Substitutions in a minibinder against a Streptomyces SH3 domain-containing protein

The starting design was a 71-residue helical minibinder that rested its third and fourth helices against an SH3 domain-containing protein from Streptomyces (possibly just one domain of it). All structures and effects on binding here are computational predictions, not measurements.

Target: MRKKVMGALSVVALAGLAFSSTPAVAAATAPSGDVSVSATCARGEKVKARESVKIRKTKSISGTALGLFPKGKTACSLKNEKAKWYDSKCGQGSDQFDYINYRGTKGWVPTTCIVLD

Starting design: QEFPIDLSAFRGPDYPENYERIAAPLSEEELQELRAQLRQRYRESTDPQEKLAYRRFISFIVQNYGLAAAA

Co-folded model of the target and the binder:
């Protein structure tokens, strides 16, 4: 019965510890500031991309792309509007589009490609 | 204290009127609670059409009643 696999004590070895506590680590993290900015959407909803999707100038699944909203990233959705039906984007059909602001790029994405975060 | 939500009211071409009927008599505090409940139902739902309906209603509340995004 080797109960204490909590060899948690292995921690001790790395308790080296002292170094790590000073570091770097805490100070070197990206400033929380950008996280704070991404954590609050003053006038919308925070959304996450289910799949990488183009941010477009118009409410459509085709046409001029202004940028990319990468899978797993978050953005602020400023509004949701109806437009032309699309049969399948990101696994589902809909007539809904979200107008998002991803890192300063504003444009439309199919609502089926995002989730509320 | 959950609001009763009938998904048939959130679909179809006249759903903005149904949203207004539910939301208009509510105070700001009640609207924030409704939004929180809609977000919870959204997380729990496994039906994509149901999720889209909740998403649309949340957007309606936030946009038409000036609610700040909740944490």
């Amino acid at each position: 019965m080797r109960k204490k696999v909590m060899g948690a004590l292995s921690v001790v070895a790395l308790a080296g510890l002292a170094f790590s506590s000073t570091p770097a680590v805490a100070a070197a993290t990206a400033p929380s500031g950008d996280v704070s900015v991404s954590a609050t959407c003053a006038r919308g909803e925070k959304v996450k991309a289910r799949e990488s999707v183009k941010i477009r100038k118009t409410k459509s699944i085709s046409g001029t792309a202004l940028g990319l909203f990468p899978k797993g990233k978050t953005a602020c959705s400023l509004k949701n509007e109806k437009a032309k039906w699309y049969d399948s984007k990101c696994g589902q059909g809909s007539d809904q589009f979200d107008y998002i602001n991803y890192r300063g790029t504003k444009g439309w994405v199919p609502t089926t490609c995002i989730v509320l975060d | 204290q959950e609001f009763p939500i009938d998904l048939s009211a959130f679909r179809g071409p006249d759903y903005p009127e149904n949203y207004e009927r539910i939301a208009a008599p509510l105070s700001e505090e009640e609207l924030q609670e409704l939004r929180a409940q809609l977000r919870q139902r959204y997380r729990e739902s496994t039906d994509p059409q149901e999720k889209l309906a909740y998403r649309r209603f949340i957007s309606f509340i936030v946009q038409n009643y000036g609610l700040a995004a909740a944490a």

From binder helix 3, Arg35 and Arg39 formed salt bridges with target Glu45. Arg39 also hydrogen-bonded to the backbone of target Asp117, and Tyr42 lay against target Leu116 and bonded to its backbone. From helix 4, Leu52 met target Gln96 and Thr111, while Arg55 and Arg56 paired with target Asp98 and Asp95, respectively. Each step made substitutions in the working design, meaning the best binder up to that point.

1. Arg39→Met/Leu52→Ala/Gln63→His, placed in the starting design, shifted predicted binding unfavorably. The variant could not be placed reliably, so its contacts are unknown. Methionine cannot keep the salt bridge to target Glu45, alanine offers less packing surface, and Gln63 had bonded to the backbone of target Leu78. Any of these could have mattered.

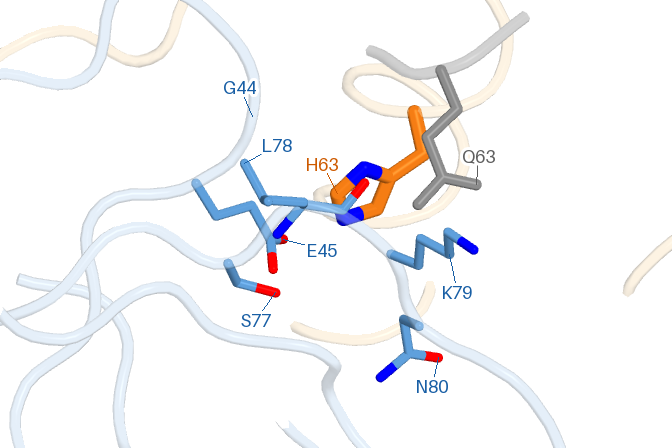
Gln63→His near target Leu78, Lys79 and Asn80, with the old side chain gray, the new one orange and target residues blue. The close-ups each come from a single predicted structure, whose polar contacts are dashed; the description keeps to bonds found in a majority of the models.

2. Arg55→His/Ile58→Val/Ala71→Gln versus the working design: predicted to be much stronger, and carried forward. Arg55 had bonded to target Ser77 and paired with Asp98. His55 hydrogen-bonded to Asp98 and added target Thr111 and Ile114 to the existing Leu116 contact. Val58 kept target Glu45 and gained Leu116, while position 71 stayed free. The compact side chains probably fitted this largely nonpolar patch better, though neither was tested alone.

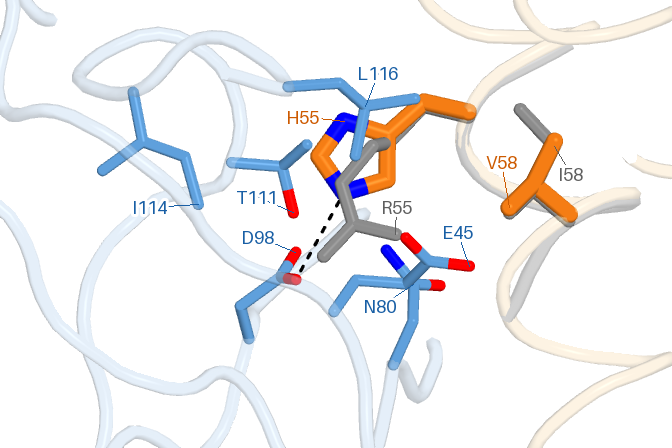
Arg55→His/Ile58→Val by target Asp98, Ile114 and Leu116, with the old binder overlaid on the new pose.

3. With Ala24→Arg/Leu52→Gln, predicted affinity decreased relative to the working design. Leu52 had nestled against target Gln96, Thr111 and Thr112, its backbone bonded to Gln96. In a shifted pose, Gln52 traded all that for a hydrogen bond to target Ser94. Position 24 stayed off the interface, so lost packing is the likelier cause.

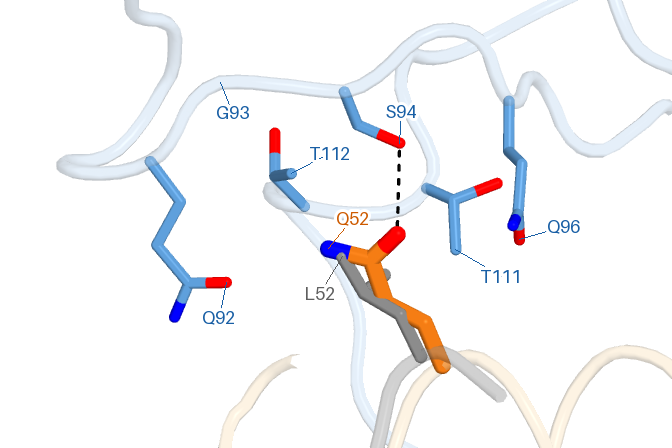
Leu52→Gln among target Ser94, Gln96, Thr111 and Thr112.

4. The binder was altered by Ser8→Glu/Phe60→Tyr, and its modelled grip tightened, so both were kept. Neither position held a steady contact before or after, and binder Ala69 came off target Gly44. The contacts do not explain the gain.

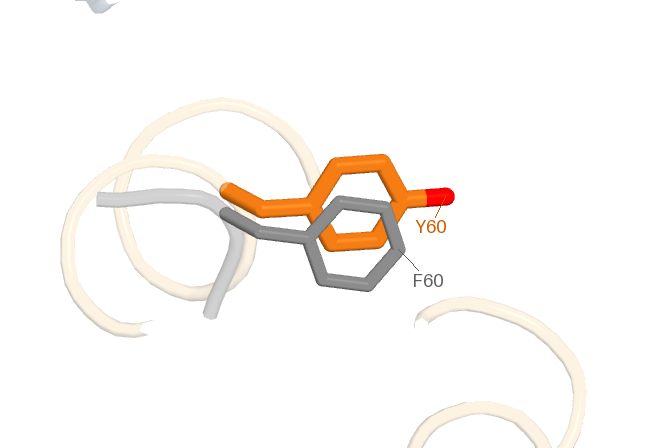
Phe60→Tyr, with no target residue close enough to draw.

5. The call for Phe10→Leu/Glu44→Gln was that predicted binding stayed flat, and the pair was not kept. Both positions lay outside the interface. Binder Arg56 lost its salt bridge to target Asp95, suggesting that this pairing was dispensable here.

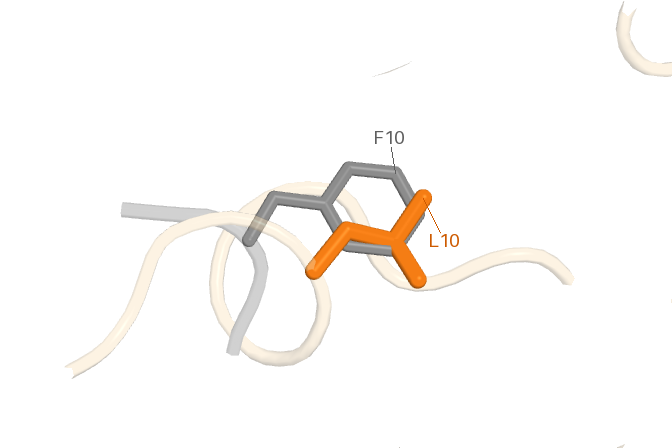
Phe10→Leu, with no target residue in drawing range.

6. What Tyr19→Met/Ala53→Leu did, basically, was boost predicted binding greatly, and both joined the working design. Position 19 had no steady target contact, and position 53 only grazed target Gln96 either way. The pose shifted, and binder Leu52 stopped packing against Gln96. The helices may have settled differently, but no new contact accounts for the improvement.

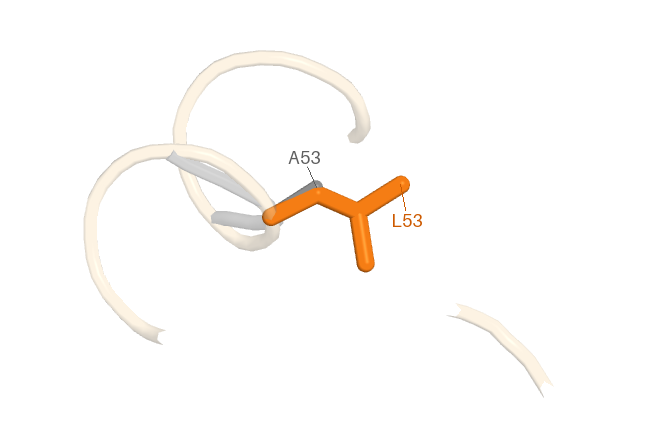
Ala53→Leu, with no target residue near enough to show.

7. Tyr15→Phe/Pro48→Phe/Leu53→Phe, placed in the working design, shifted predicted binding sharply for the worse. Where proline had brushed target Gln92, Phe48 pressed against Arg50, Gln92 and Thr112, while positions 15 and 53 lost faint contacts. The binder moved, breaking Leu52's backbone bond to target Gln96, and its Arg56 left target Asp95 and sat near the like-charged Lys82. The added bulk may have pushed helix 4 out of place.

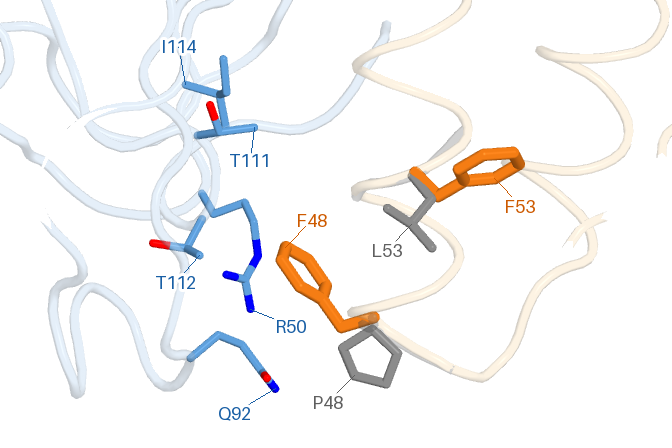
Pro48→Phe/Leu53→Phe with target Arg50, Gln92 and Thr112.

8. Leu67→Gln/Ala69→Phe/Ala70→Phe versus the working design: equivalent in the prediction, and not adopted. Positions 67 and 69 gave up glancing contacts with target Ala42 and Cys41, while Phe70 settled on target Ala42 and Arg43. Contacts from this tail seemed to count for little.

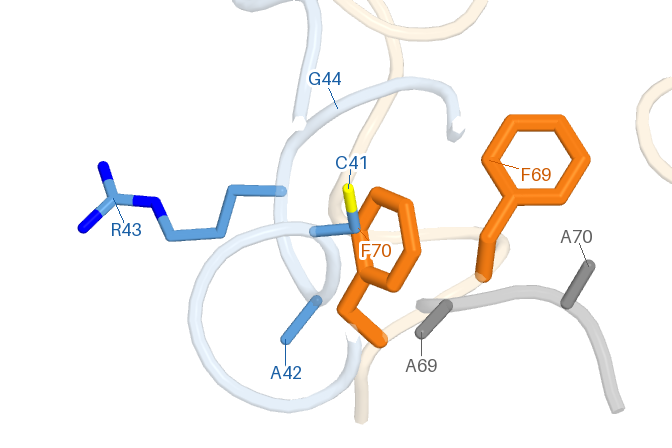
Ala69→Phe/Ala70→Phe by target Cys41, Ala42 and Arg43, with the old binder overlaid on the new pose.

9. With Tyr42→Ile/Leu52→Thr, computed affinity fell far below the working design's. No trustworthy pose emerged, so the explanation rests on chemistry. Isoleucine lacks a hydroxyl to bond with the backbone of target Leu116, and threonine offers less nonpolar reach toward target Thr111 and Thr112.

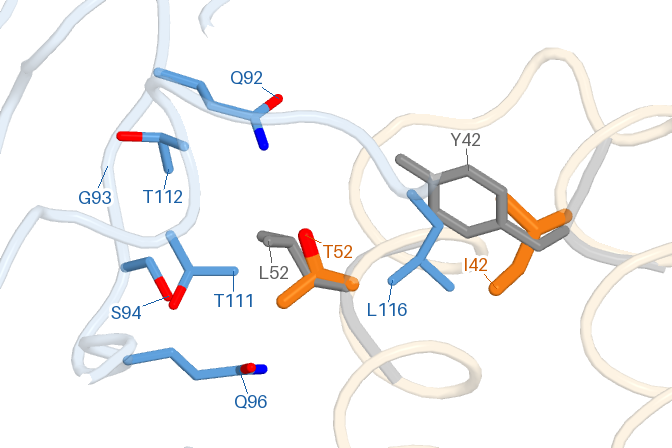
Tyr42→Ile/Leu52→Thr laid onto the earlier pose, with target Gln96, Thr111, Thr112 and Leu116.

10. The binder was altered by Arg39→Phe/Tyr42→Arg, and its predicted grip loosened greatly. Both new side chains leaned on target Leu116 in a shifted pose. However, position 39 lost its links to target Glu45 and Asp117, and position 42 lost its bond to the Leu116 backbone. Packing apparently could not replace these polar interactions.

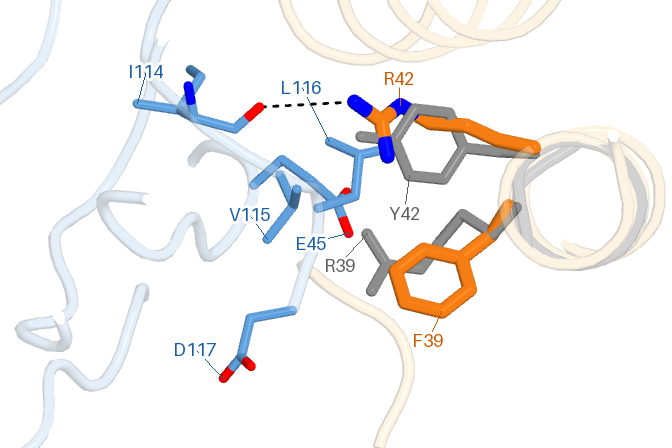
Arg39→Phe/Tyr42→Arg by target Glu45, Leu116 and Asp117, with the old binder overlaid on the new pose.

11. The call for Gln49→His/Leu52→Met/His55→Gly was that predicted binding went far down. The binder took a different pose, in which His49 lacked glutamine's bond to the backbone of target Gly93 and Met52 merely skimmed target Gln92. Gly55 made a backbone bond to Gly93, but histidine's hold on target Asp98, Thr111, Ile114 and Leu116 was gone. That loss plausibly contributed, as might glycine's tendency to destabilize helices.

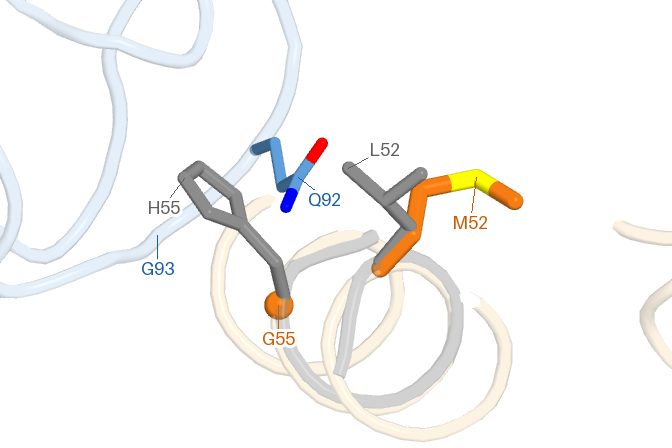
Leu52→Met/His55→Gly by target Gln92 and Gly93, with the old binder overlaid on the new pose.

12. What Tyr42→Lys/Arg56→Asn did was reduce predicted binding severely. There was no dependable pose to inspect. The ring that had covered target Leu116 was gone, and neutral asparagine cannot form a salt bridge with target Asp95. Since step 5 tolerated losing that bridge, the tyrosine is the stronger suspect.

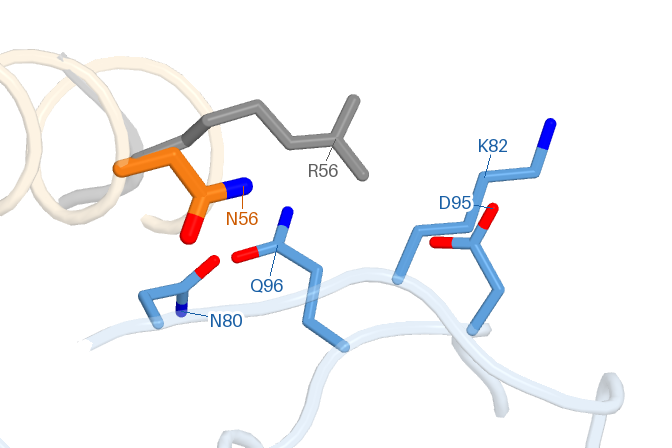
Arg56→Asn laid onto the earlier pose, near target Asp95 and Gln96.

13. Tyr42→Lys/Ala69→Met, placed in the working design, shifted computed binding very unfavorably. Lys42 still touched target Leu116, but the backbone hydrogen bond disappeared and the pose moved. Met69 lost only a faint contact with target Cys41, as had happened without net cost in step 8, which again points to position 42.

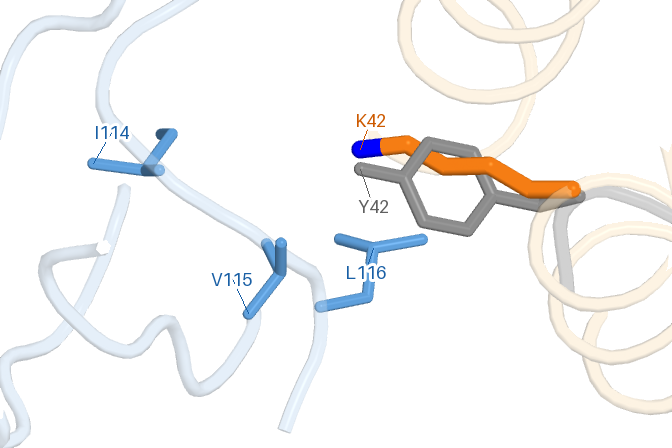
Tyr42→Lys by target Ile114, Val115 and Leu116, with the old binder overlaid on the new pose.

14. Arg35→Leu/Ala68→Leu versus the working design: predicted to be about equal, and not kept. Leu35 gave up the salt bridge to target Glu45, while Leu68 made fuller contact with target Ala42. As the pose shifted, binder Arg39 lost its bond to target Asp117 but stayed paired with Glu45. Either that pairing sufficed or the new packing offset the losses.

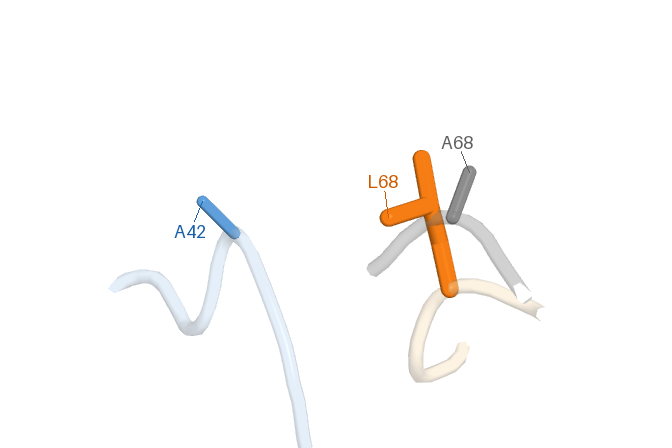
Ala68→Leu beside target Ala42.

15. With Arg35→Val/Val58→Tyr, expected affinity decreased. Tyr58 touched target Glu45 and Leu116 as valine had, but the binder shifted. Both positions 35 and 39 lost their salt bridges to Glu45, and His55 stopped packing against target Asp98. A new bond from binder Ser59 to Glu45 evidently did not compensate. The ring may have been too large for this spot.

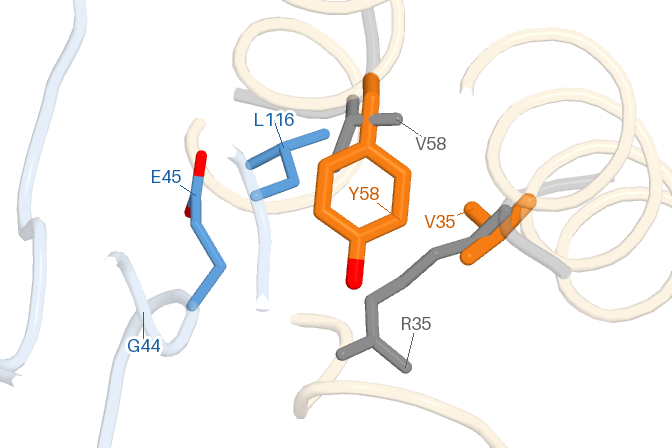
Arg35→Val/Val58→Tyr with target Gly44, Glu45 and Leu116.

16. The binder was altered by Val62→His/Leu67→Ile/Ala68→Glu, and its modelled grip stayed about the same, so the working design stood. In a shifted pose, position 62 exchanged target Glu45 for Arg43 while keeping Gly44, and binder Gln63 gained a bond to the backbone of target Asn80. Positions 67 and 68 still made only light contact. This edge of the interface appeared tolerant.

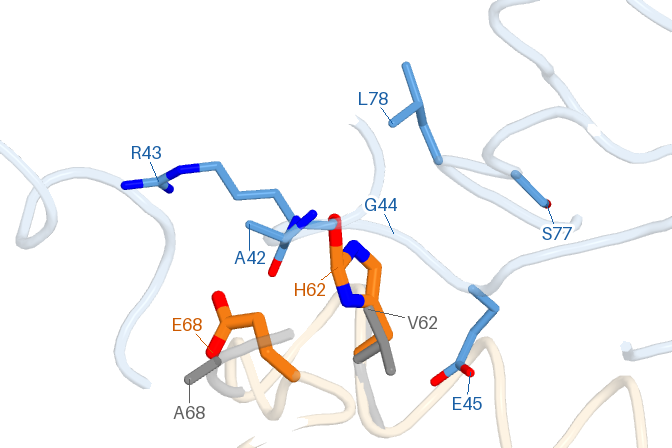
Val62→His/Ala68→Glu by target Ala42, Arg43, Gly44 and Glu45, with the old binder overlaid on the new pose.

17. The call for Tyr42→Arg/Leu67→Phe was that predicted binding dropped steeply. Arg42 stretched along target Val115 and Leu116 without tyrosine's backbone bond, and the pose shifted. Phe67 lost only a marginal contact with target Ala42. As in steps 10 and 13, a flexible, positive side chain seemed a poor stand-in for tyrosine.

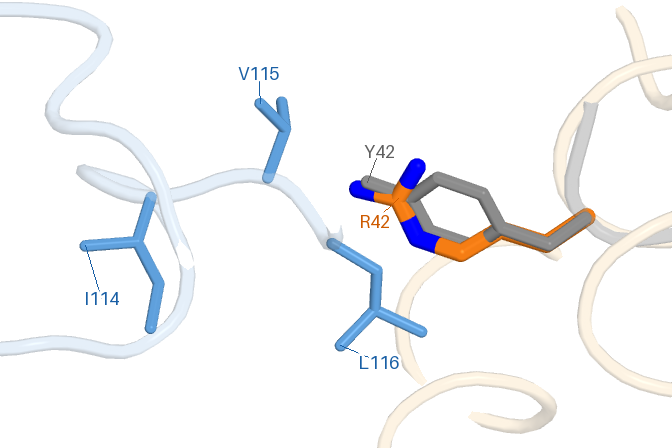
Tyr42→Arg by target Val115 and Leu116, with the old binder overlaid on the new pose.

18. What Leu7→Ala/His55→Arg/Ala70→Pro did was reduce predicted binding greatly. In a shifted pose, Arg55 recovered its bond to target Ser77 and salt bridge with Asp98, but lost the packing on target Thr111 and Ile114. Positions 7 and 70 stayed clear of the target, though they could have affected the fold. Together with step 2, this suggests that fit mattered more than charge at position 55.

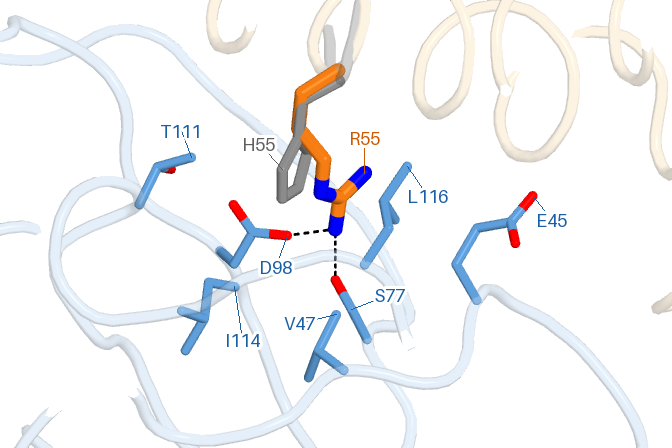
His55→Arg among target Ser77, Asp98, Thr111, Ile114 and Leu116.

The best design overall came from step 6 and carried Ser8→Glu/Tyr19→Met/Ala53→Leu/Arg55→His/Ile58→Val/Phe60→Tyr/Ala71→Gln. It was predicted to bind far better than the start, with a confidently modelled interface.

Final design: QEFPIDLEAFRGPDYPENMERIAAPLSEEELQELRAQLRQRYRESTDPQEKLLYHRFVSYIVQNYGLAAAQ

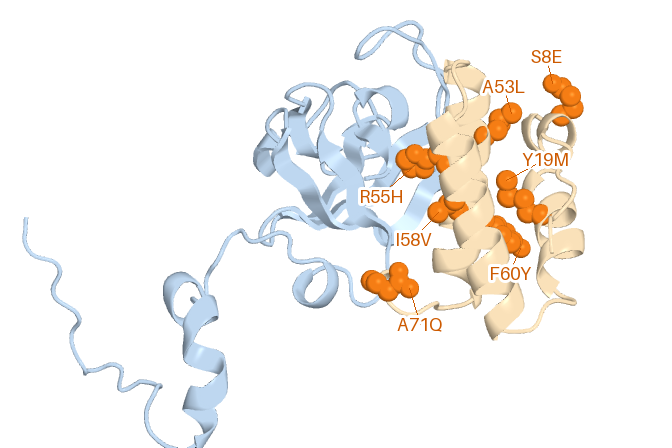
The final complex, with the target pale blue, the binder pale orange and side chains that differ from the start as orange spheres.

For this target, the predictions favor a binder built around target Leu116 and its neighbors. That means tyrosine at binder position 42 for both packing and a backbone hydrogen bond, histidine at 55 to join target Asp98 to the nonpolar patch, a small hydrophobe such as valine at 58, and leucine at 52 against target Thr111 and Thr112. They also favor keeping a positive partner for target Glu45, with binder Arg39 looking more important than Arg35. The pairs Glu8/Tyr60 and Met19/Leu53 are worth retaining, although contacts did not explain their benefit.

The predictions argue against lysine or arginine at binder position 42, small or polar residues at 52, arginine or glycine at 55, and bulky aromatics at 48, 53 or 58. Position 62 and the tail appeared to accept changes without rewarding them. Because substitutions always came in groups, each of these single-position preferences remains an inference.